Student: The target is phage repressor protein C2.

Target sequence: MSTFGKRLLSRRTELGMSQDDLAKLTGVSRVTISKIELGDSQDTRSANLFKIASALKCSPRWLLDGTEQVDGELTDGANVSNPRPNDPAKYTYPKLNWISAGSWNGCETTIAPDEWISTNIYAGENGYWLDVKGDSMTSSGDFSIFEGMQVLVSPIEEARSGKFVVARINGSDESTLKQYIEDGGQAFLKPLNPRYPLIPFTRDCVIEGVVMEIRMKV

Starting binder: DLDALLDEYEELQVKFTPFDNWLASFYKLLVRRYRRAIARGDDEGAASALRRADEFLRFWKKFQRESQRILEELKAAVRAAIEAEESQ

Computed backbone of the complex, before any changes:
């Protein structure tokens, strides 16, 4: 069961609100808010509780002791003007490195990614971005995926012929970006760069995810 | 400076928490892949999926330990700075 301070931190973070934002909105000092979040203060269970709960749009009782499951108080906005039914969702996914995509054993750093990139393309709960590396997908034809681009990968999307995939060969720690092709009852991993070999999709290959979006930061 | 310490502590919390949530969700996906392989009788696929899930879990636990260590060190510094300011 969470504490008052943990619920406060969780709720304001959910709303995208900094300690400074909460302090400004409530008139409660940032030091006081910090002490509550650290679990070092019980002093603010009185007058400040209502100010904080109001700013966080939640029940003071839930905030204080966690006994209520009343999102209705948090969503009394359910009785206000309805949000747009088709408002495009904004999804935010972490940018990972290729080591993480290929093998979690080989990841030396365990610190969170530096970059999270937003999109209106749904890539599942576990979507992620990768920087394109190397030239295996570089082509002089009409379509090329080249170094400097970023790809959004969905691990829940099923690969279909023509889609781009992140795949690894069984027994290898390397992942690679290829086009998934089905022809004549057989599947292949195709580089767009003809200098690289076509790879039969056999027992040696695993599709980690399907590319849902390609972008380039300019 | 207390404000600077508070800013750093909050910044790391905002950075670590969403990634821990993402890691938890990704572990659920890996377990689901294992269960699907079992359900279709794919023994080789199931063994591979289990190895992937175990590798990921070890990474996730390592991330949790290291992020917690960093946060606890910074939390101690924040507490010390608050106490110093309040004793004035």
């Amino acid at each position: 069961m969470s504490t008052f301070g943990k619920r406060l931190l969780s709720r304001r973070t959910e709303l995208g609100m900094s300690q400074d934002d909460l302090a400004k909105l409530t008139g409660v000092s940032r030091v006081t808010i910090s002490k509550i979040e650290l679990g070092d203060s019980q002093d603010t269970r009185s007058a400040n509780l209502f100010k904080i709960a109001s700013a966080l749009k939640c029940s003071p009782r839930w905030l204080l002791d966690g006994t209520e499951q009343v999102d209705g108080e948090l969503t009394d906005g359910a009785n206000v003007s309805n949000p747009r039914p088709n408002d495009p969702a904004k999804y935010t996914y972490p940018k990972l490195n290729w080591i993480s995509a290929g093998s979690w054993n080989g990841c030396e750093t365990t610190i969170a990614p530096d970059e999270w990139i937003s999109t209106n393309i749904y890539a599942g709960e576990n979507g992620y971005w990768l920087d394109v590396k190397g030239d295996s997908m570089t082509s002089s034809g009409d379509f090329s995926i080249f170094e400097g681009m970023q790809v959004l990968v969905s691990p829940i999307e099923e690969a279909r012929s023509g889609k781009f995939v992140v795949a690894r060969i069984n027994g290898s720690d390397e992942s690679t970006l290829k086009q998934y092709i089905e022809d004549g009852g057989q599947a292949f991993l195709k580089p767009l760069n003809p200098r690289y070999p076509l790879i039969p999709f056999t027992r040696d290959c695993v599709i980690e995810g399907v590319v849902m979006e390609i972008r380039m930061k300019v | 400076d207390l404000d600077a310490l508070l800013d750093e502590y909050e910044e790391l919390q905002v950075k670590f928490t969403p990634f821990d949530n993402w890691l938890a969700s990704f572990y659920k996906l890996l377990v689901r892949r294992y269960r699907r392989a079992i359900a279709r009788g794919d023994d080789e696929g199931a063994a591979s999926a289990l190895r992937r899930a175990d590798e990921f879990l070890r990474f996730w636990k390592k991330f949790q330990r290291e992020s917690q260590r960093i946060l606890e060190e910074l939390k101690a510094a924040v507490r010390a700075a608050i106490e110093a300011e309040e004793s004035q």

Tutor: All structures and binding effects here come from a computational model, with nothing measured.

Student: What do R51K and R58A, in the binder's second helix, do?

Tutor: They are predicted to be tolerated. Lys51 gains a salt bridge to target Asp173, while Ala58 gives up a faint contact with target Asn105. The bridge brings no net advantage, so the starting design remains the baseline.

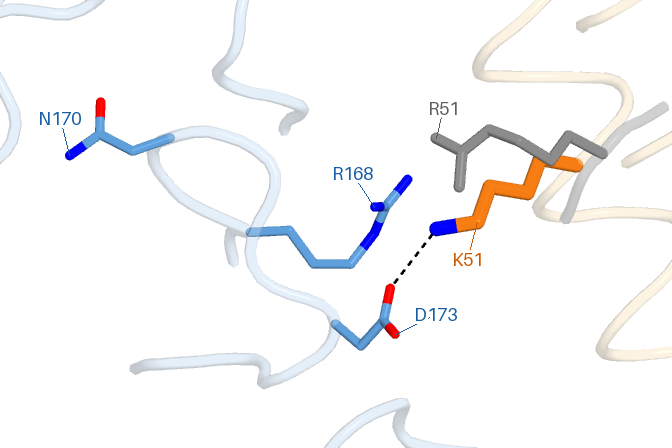
R51K near target Arg168, Asn170 and Asp173, with the old side chain gray, the new one orange and target residues blue. Dashes in these pictures mark polar contacts in a single prediction; the text goes by what most predictions agree on, which may be fewer bonds.

Student: And R52N with E55Q, in the same helix?

Tutor: Predicted binding hardly changes. Arg52 pairs with target Glu208 but lies near the target's positive Arg168. Neutral Asn52 loses both attraction and repulsion, which may cancel. Gln55 keeps glutamate's contact with target Asn105.

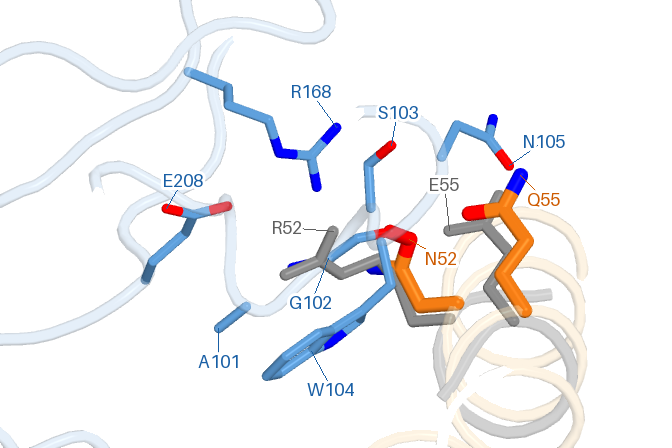
R52N and E55Q beside target Gly102, Asn105, Arg168 and Glu208.

Student: What about F19P in the first helix and F59L in the second?

Tutor: That variant is predicted to bind far more weakly, with no reliable placement. In the baseline, Phe19 rests against target Leu96, Ala112, Pro113 and Trp116, and Phe59 against target Trp104 and Cys107. Both rings go, and proline, lacking a backbone amide hydrogen, may disrupt the helix.

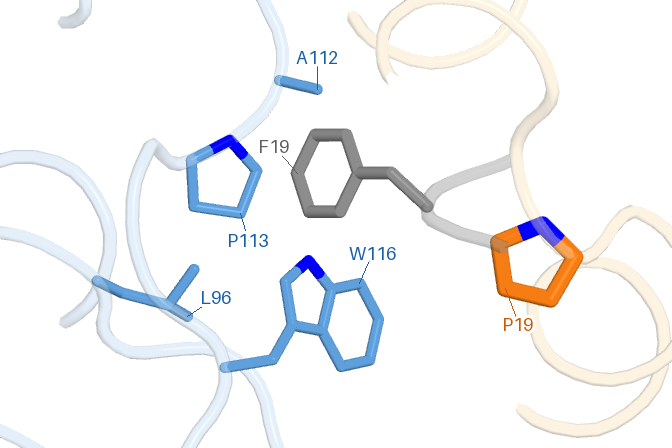
F19P, overlaid on the earlier pose, with target Leu96, Ala112, Pro113 and Trp116.

Student: How do K15F and F56Y fare, one in each helix?

Tutor: The design is expected to be a weaker binder. Phe15 still touches target Ala112 but cannot make lysine's salt bridge to target Asp114. Tyr56 meets target Trp104 as phenylalanine does. The lost charge pair or the added hydroxyl could be responsible.

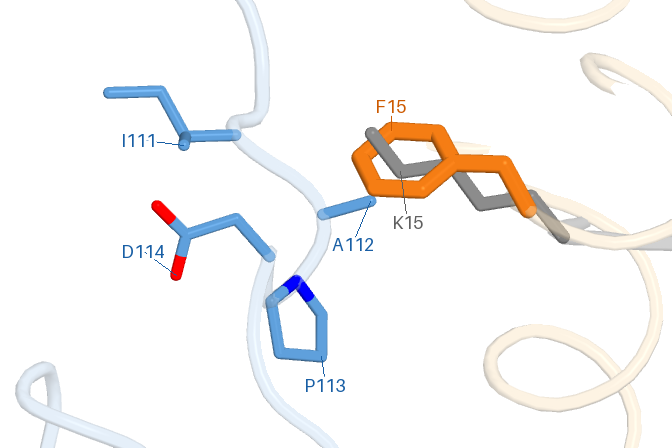
K15F beside target Ala112, Pro113 and Asp114.

Student: Suppose the first helix takes Y9G and the second E66P.

Tutor: Binding becomes much less likely, by the model, and no dependable complex emerges. Gly9 removes a ring that lies against target Leu38. Glu66 has no stable target contact, but glycine and proline both tend to destabilize helices, so the fold may suffer.

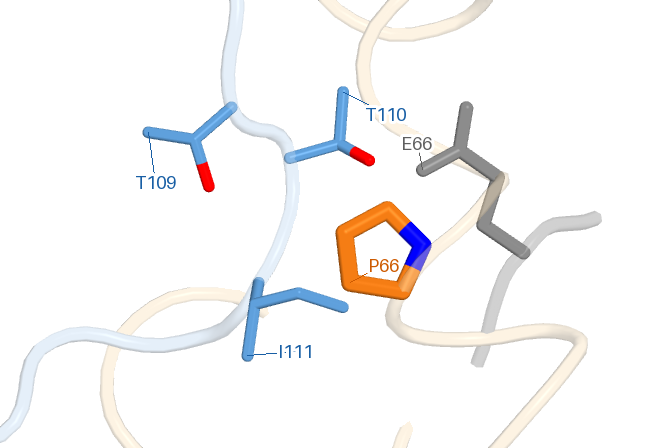
E66P, overlaid on the earlier pose, near target Thr109, Thr110 and Ile111.

Student: What happens with D7G and F26D in the first helix?

Tutor: This step is predicted to be severely damaging, leaving the binder's position uncertain. It removes Asp7's salt bridge to target Arg30 and Phe26's packing against target Trp104 and Asn126. Burying a short carboxylate could be costly, and glycine may loosen the helix.

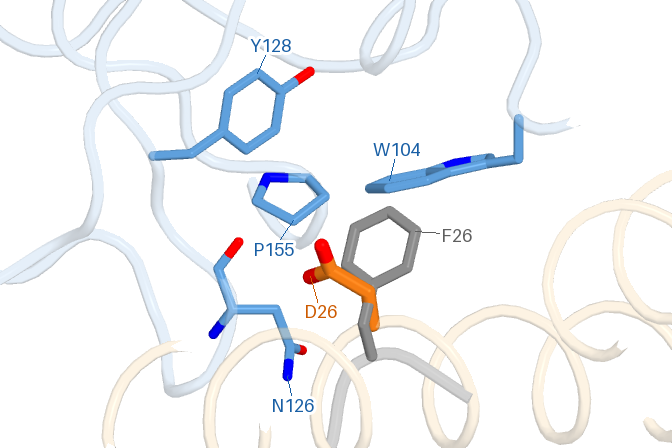
F26D, overlaid on the earlier pose, among target Trp104, Asn126, Tyr128 and Pro155.

Student: And L6V in the first helix with F63Y in the second?

Tutor: The pair is predicted to bind about as well as the baseline. The shorter Val6 loses target Arg30. Tyr63 preserves the ring's contacts with target Ile111 and Ala112 and adds Thr110, suggesting room for a hydroxyl.

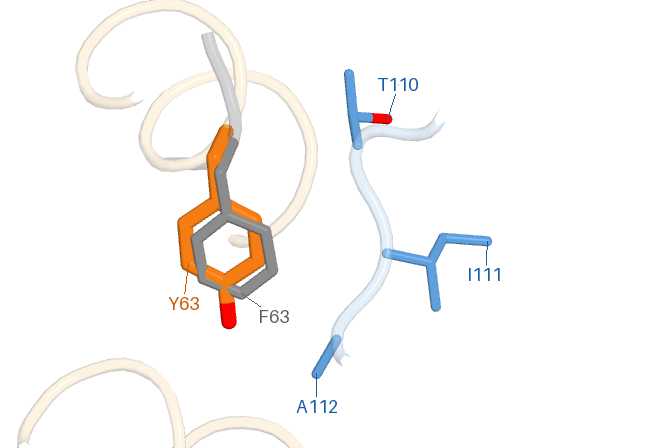
F63Y with target Thr110, Ile111 and Ala112, the old binder overlaid on the new pose.

Student: What do the first-helix substitutions E10R and F16V do?

Tutor: They are predicted to be tolerated. Reversing the charge removes Glu10's salt bridges to target Arg12 and Arg30, leaving Arg10 against target Leu9. Val16 only grazes target Ala112, where phenylalanine packs. Those contacts seem dispensable, and the baseline is still the starting design.

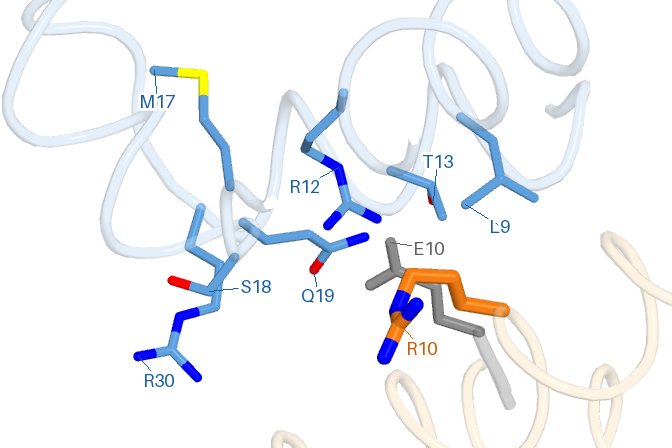
E10R near target Leu9, Arg12, Gln19 and Arg30.

Student: How about P18R in the first helix and S48I in the second?

Tutor: This design is predicted to bind more tightly and becomes the baseline. Arg18 lies against target Trp116, as proline does, while Ile48 loses serine's marginal contact with target Asn170. These contacts don't explain the gain. Both new residues suit a helix better, which may help, but neither is tested alone.

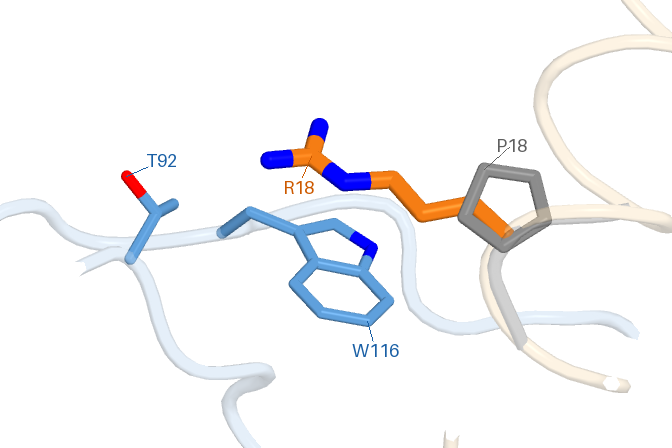
P18R with target Thr92 and Trp116, the old binder overlaid on the new pose.

Student: From there, what about F16M and, in the second helix, K75E?

Tutor: Predicted binding stays level, so neither is kept. Met16 brushes target Ile111 and Ala112 in place of the ring's firmer contact with the latter. Binder position 75 switches from target Phe50 to Leu38, with no salt bridge for either charge.

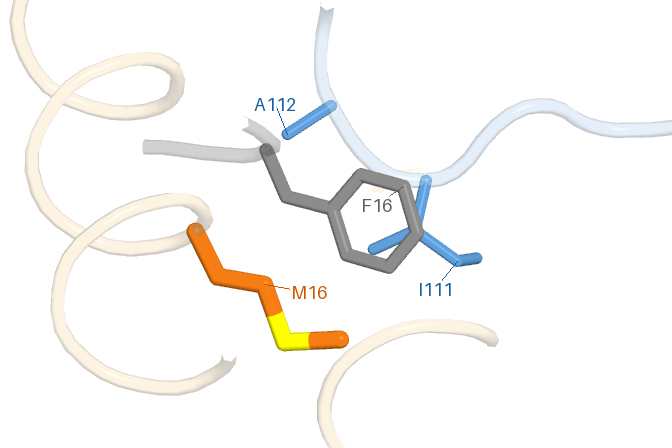
F16M beside target Ile111 and Ala112.

Student: And E10D with F26R, both in the first helix?

Tutor: The result is expected to be a comparable binder. Asp10 trades a hydrogen bond to target Ser59 for a salt bridge to target Arg12. Arg26 loses the ring's contact with target Trp104, but hydrogen-bonds to target Asn126 and pairs with target Glu208. That nearby acid may explain why arginine is accommodated while the aspartate variant fares badly.

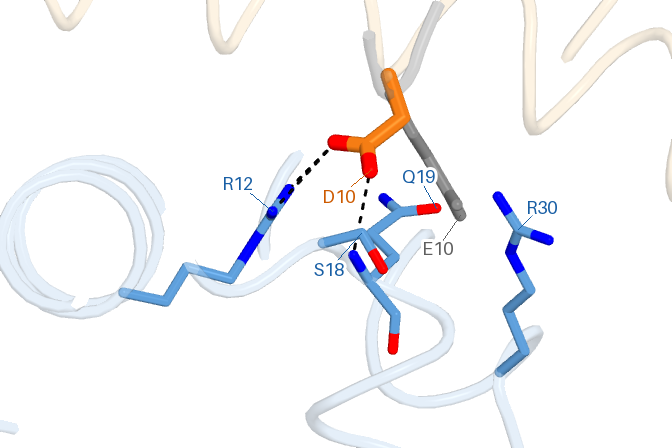
E10D with target Arg12, Gln19 and Arg30, the old binder overlaid on the new pose.

Student: What comes of W22V in the first helix and R79N in the second?

Tutor: The variant is predicted to bind much worse. Trp22 spans target Pro94, Leu96, Trp116, Asn126 and Tyr128 and hydrogen-bonds to the target's Gly127 backbone. Of these, valine retains only Pro94 and Trp116. Asn79 stays against target Ser46 and adds a hydrogen bond. Losing the broad indole ring is a plausible cause, though the step doesn't isolate it.

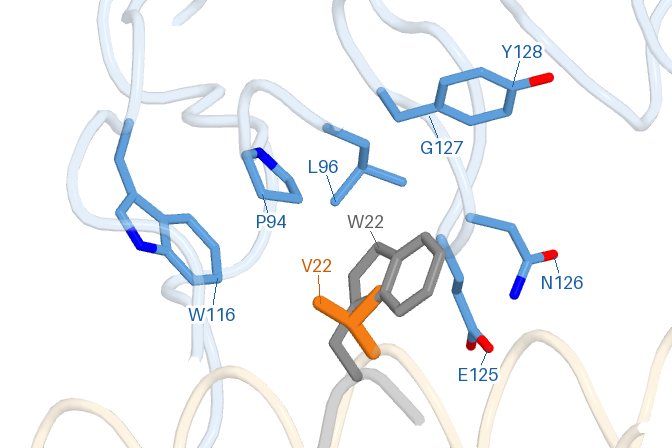
W22V among target Pro94, Leu96, Trp116, Gly127 and Tyr128.

Student: How do D7Y and F59M do, one per helix?

Tutor: By the model, binding is about equally likely. Tyr7 exchanges a salt bridge to target Arg61 for packing against target Arg30. Met59 keeps target Trp104 and reaches Thr109, so a flexible hydrophobic chain can apparently replace the ring.

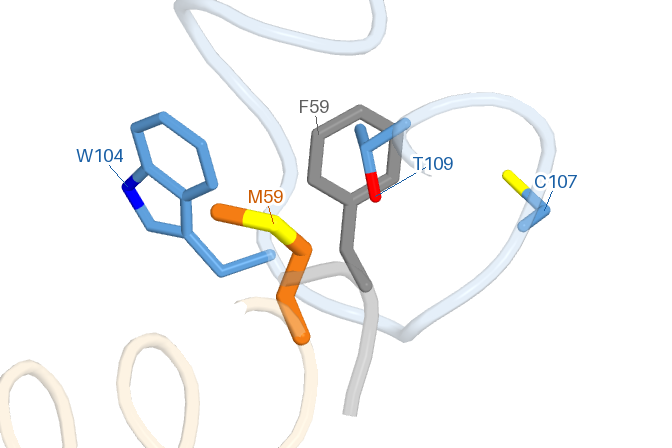
F59M beside target Trp104, Cys107 and Thr109.

Student: What about D42W in the connecting loop and E44W just after it?

Tutor: They are predicted to be neutral. Trp42, like aspartate, only skims target Arg203. Trp44 replaces a like-charge approach to target Asp204 with packing, yet the extra bulk brings no evident benefit.

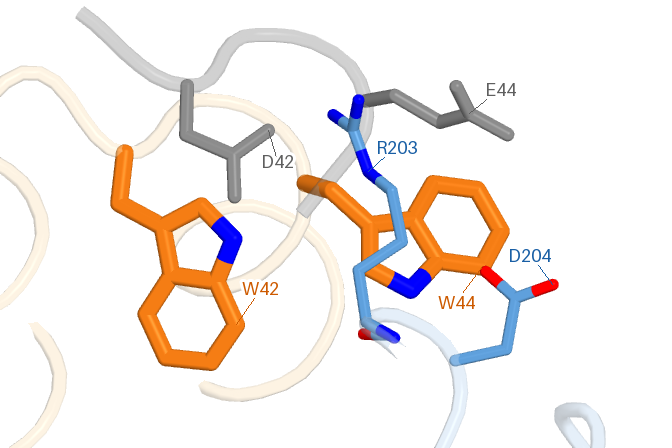
D42W and E44W near target Arg203 and Asp204.

Student: And R18Q, with E83A near the second helix's end?

Tutor: Both are predicted to be tolerated, and the baseline stands. Gln18 still lies against target Trp116, while Ala83 loses a hydrogen bond to target Ser46. Arg18's positive charge therefore seems unnecessary.

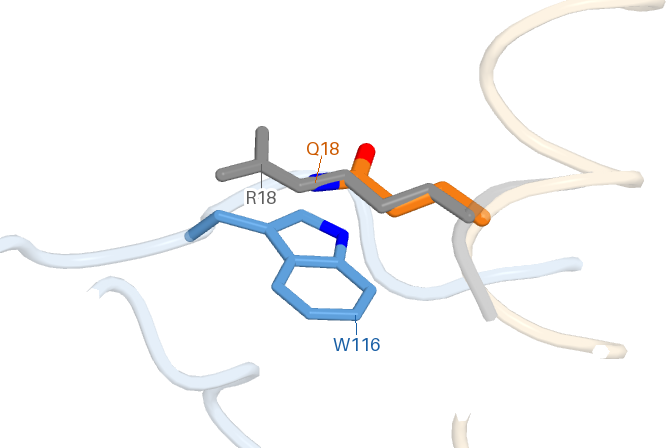
R18Q with target Trp116, the old binder overlaid on the new pose.

Student: What if the first helix takes F16W and the second E55W?

Tutor: That is predicted to be damaging. Trp16 scarcely reaches target Ala112, while Trp55 packs against target Trp98 and Trp104, where glutamate has only glancing contacts. The binder shifts, separating its Lys15 from target Asp114 and its Trp22 from target Trp116. The added bulk may displace useful interactions.

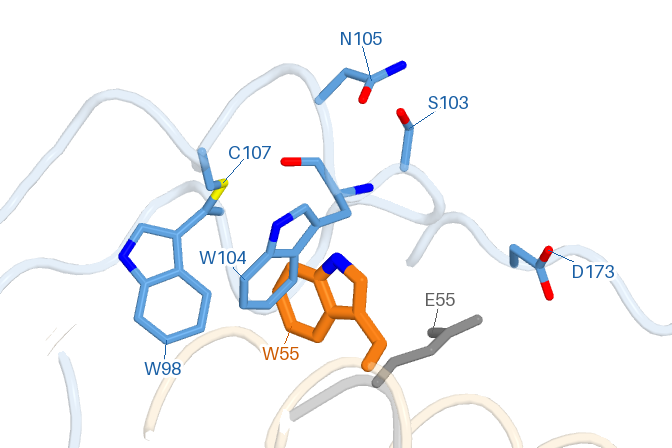
E55W near target Trp98, Trp104 and Asn105.

Student: How about F19Y in the first helix with F56A in the second?

Tutor: This pair is predicted to be advantageous and is carried forward. Tyr19 keeps target Leu96, Ala112 and Pro113 but loses Trp116, and Ala56 no longer reaches target Trp104. Binder Tyr9 gains target Pro60, though the contacts don't clearly explain the improvement. Less bulk at position 56 might ease the fit, but neither substitution can be credited alone.

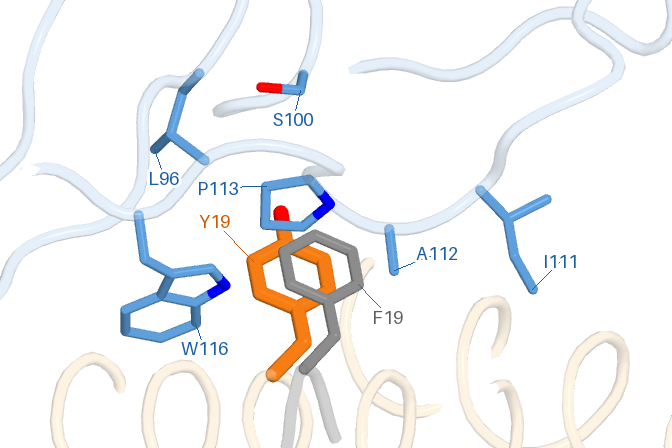
F19Y among target Leu96, Ala112, Pro113 and Trp116.

Student: Which design comes out best overall?

Tutor: The one carrying P18R, F19Y, S48I and F56A. It is expected to be a stronger binder than the start, and its interface is confidently modelled.

Final binder: DLDALLDEYEELQVKFTRYDNWLASFYKLLVRRYRRAIARGDDEGAAIALRRADEALRFWKKFQRESQRILEELKAAVRAAIEAEESQ

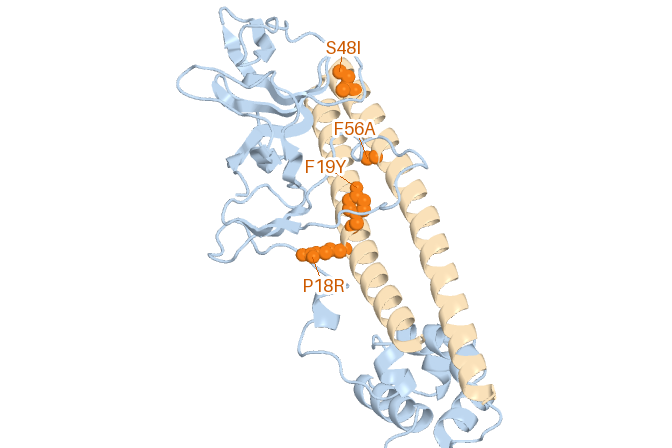
The final complex, with the target pale blue, the binder pale orange and side chains that differ from the start as orange spheres.

Student: So what does this target want from a binder?

Tutor: The predictions favor aromatic side chains at binder positions 19 and 22, tyrosine or phenylalanine and tryptophan respectively, covering the hydrophobic patch around target Pro94, Leu96, Pro113 and Trp116. Alongside, they favor Lys15 paired with target Asp114, a hydrophobic residue such as phenylalanine or methionine at 59 against target Trp104, and either ring tried at 63 against target Ile111. Binder position 26 accepts phenylalanine or arginine, 18 accepts arginine or glutamine, and 56 can be small. Binder positions 7, 10 and 75 change partners between models, so their contacts deserve less trust.

The predictions argue against adding proline or glycine within the helices, shrinking Trp22, placing aspartate at 26, or putting tryptophans at both 16 and 55. Since the substitutions come in pairs, each single-position preference remains an inference.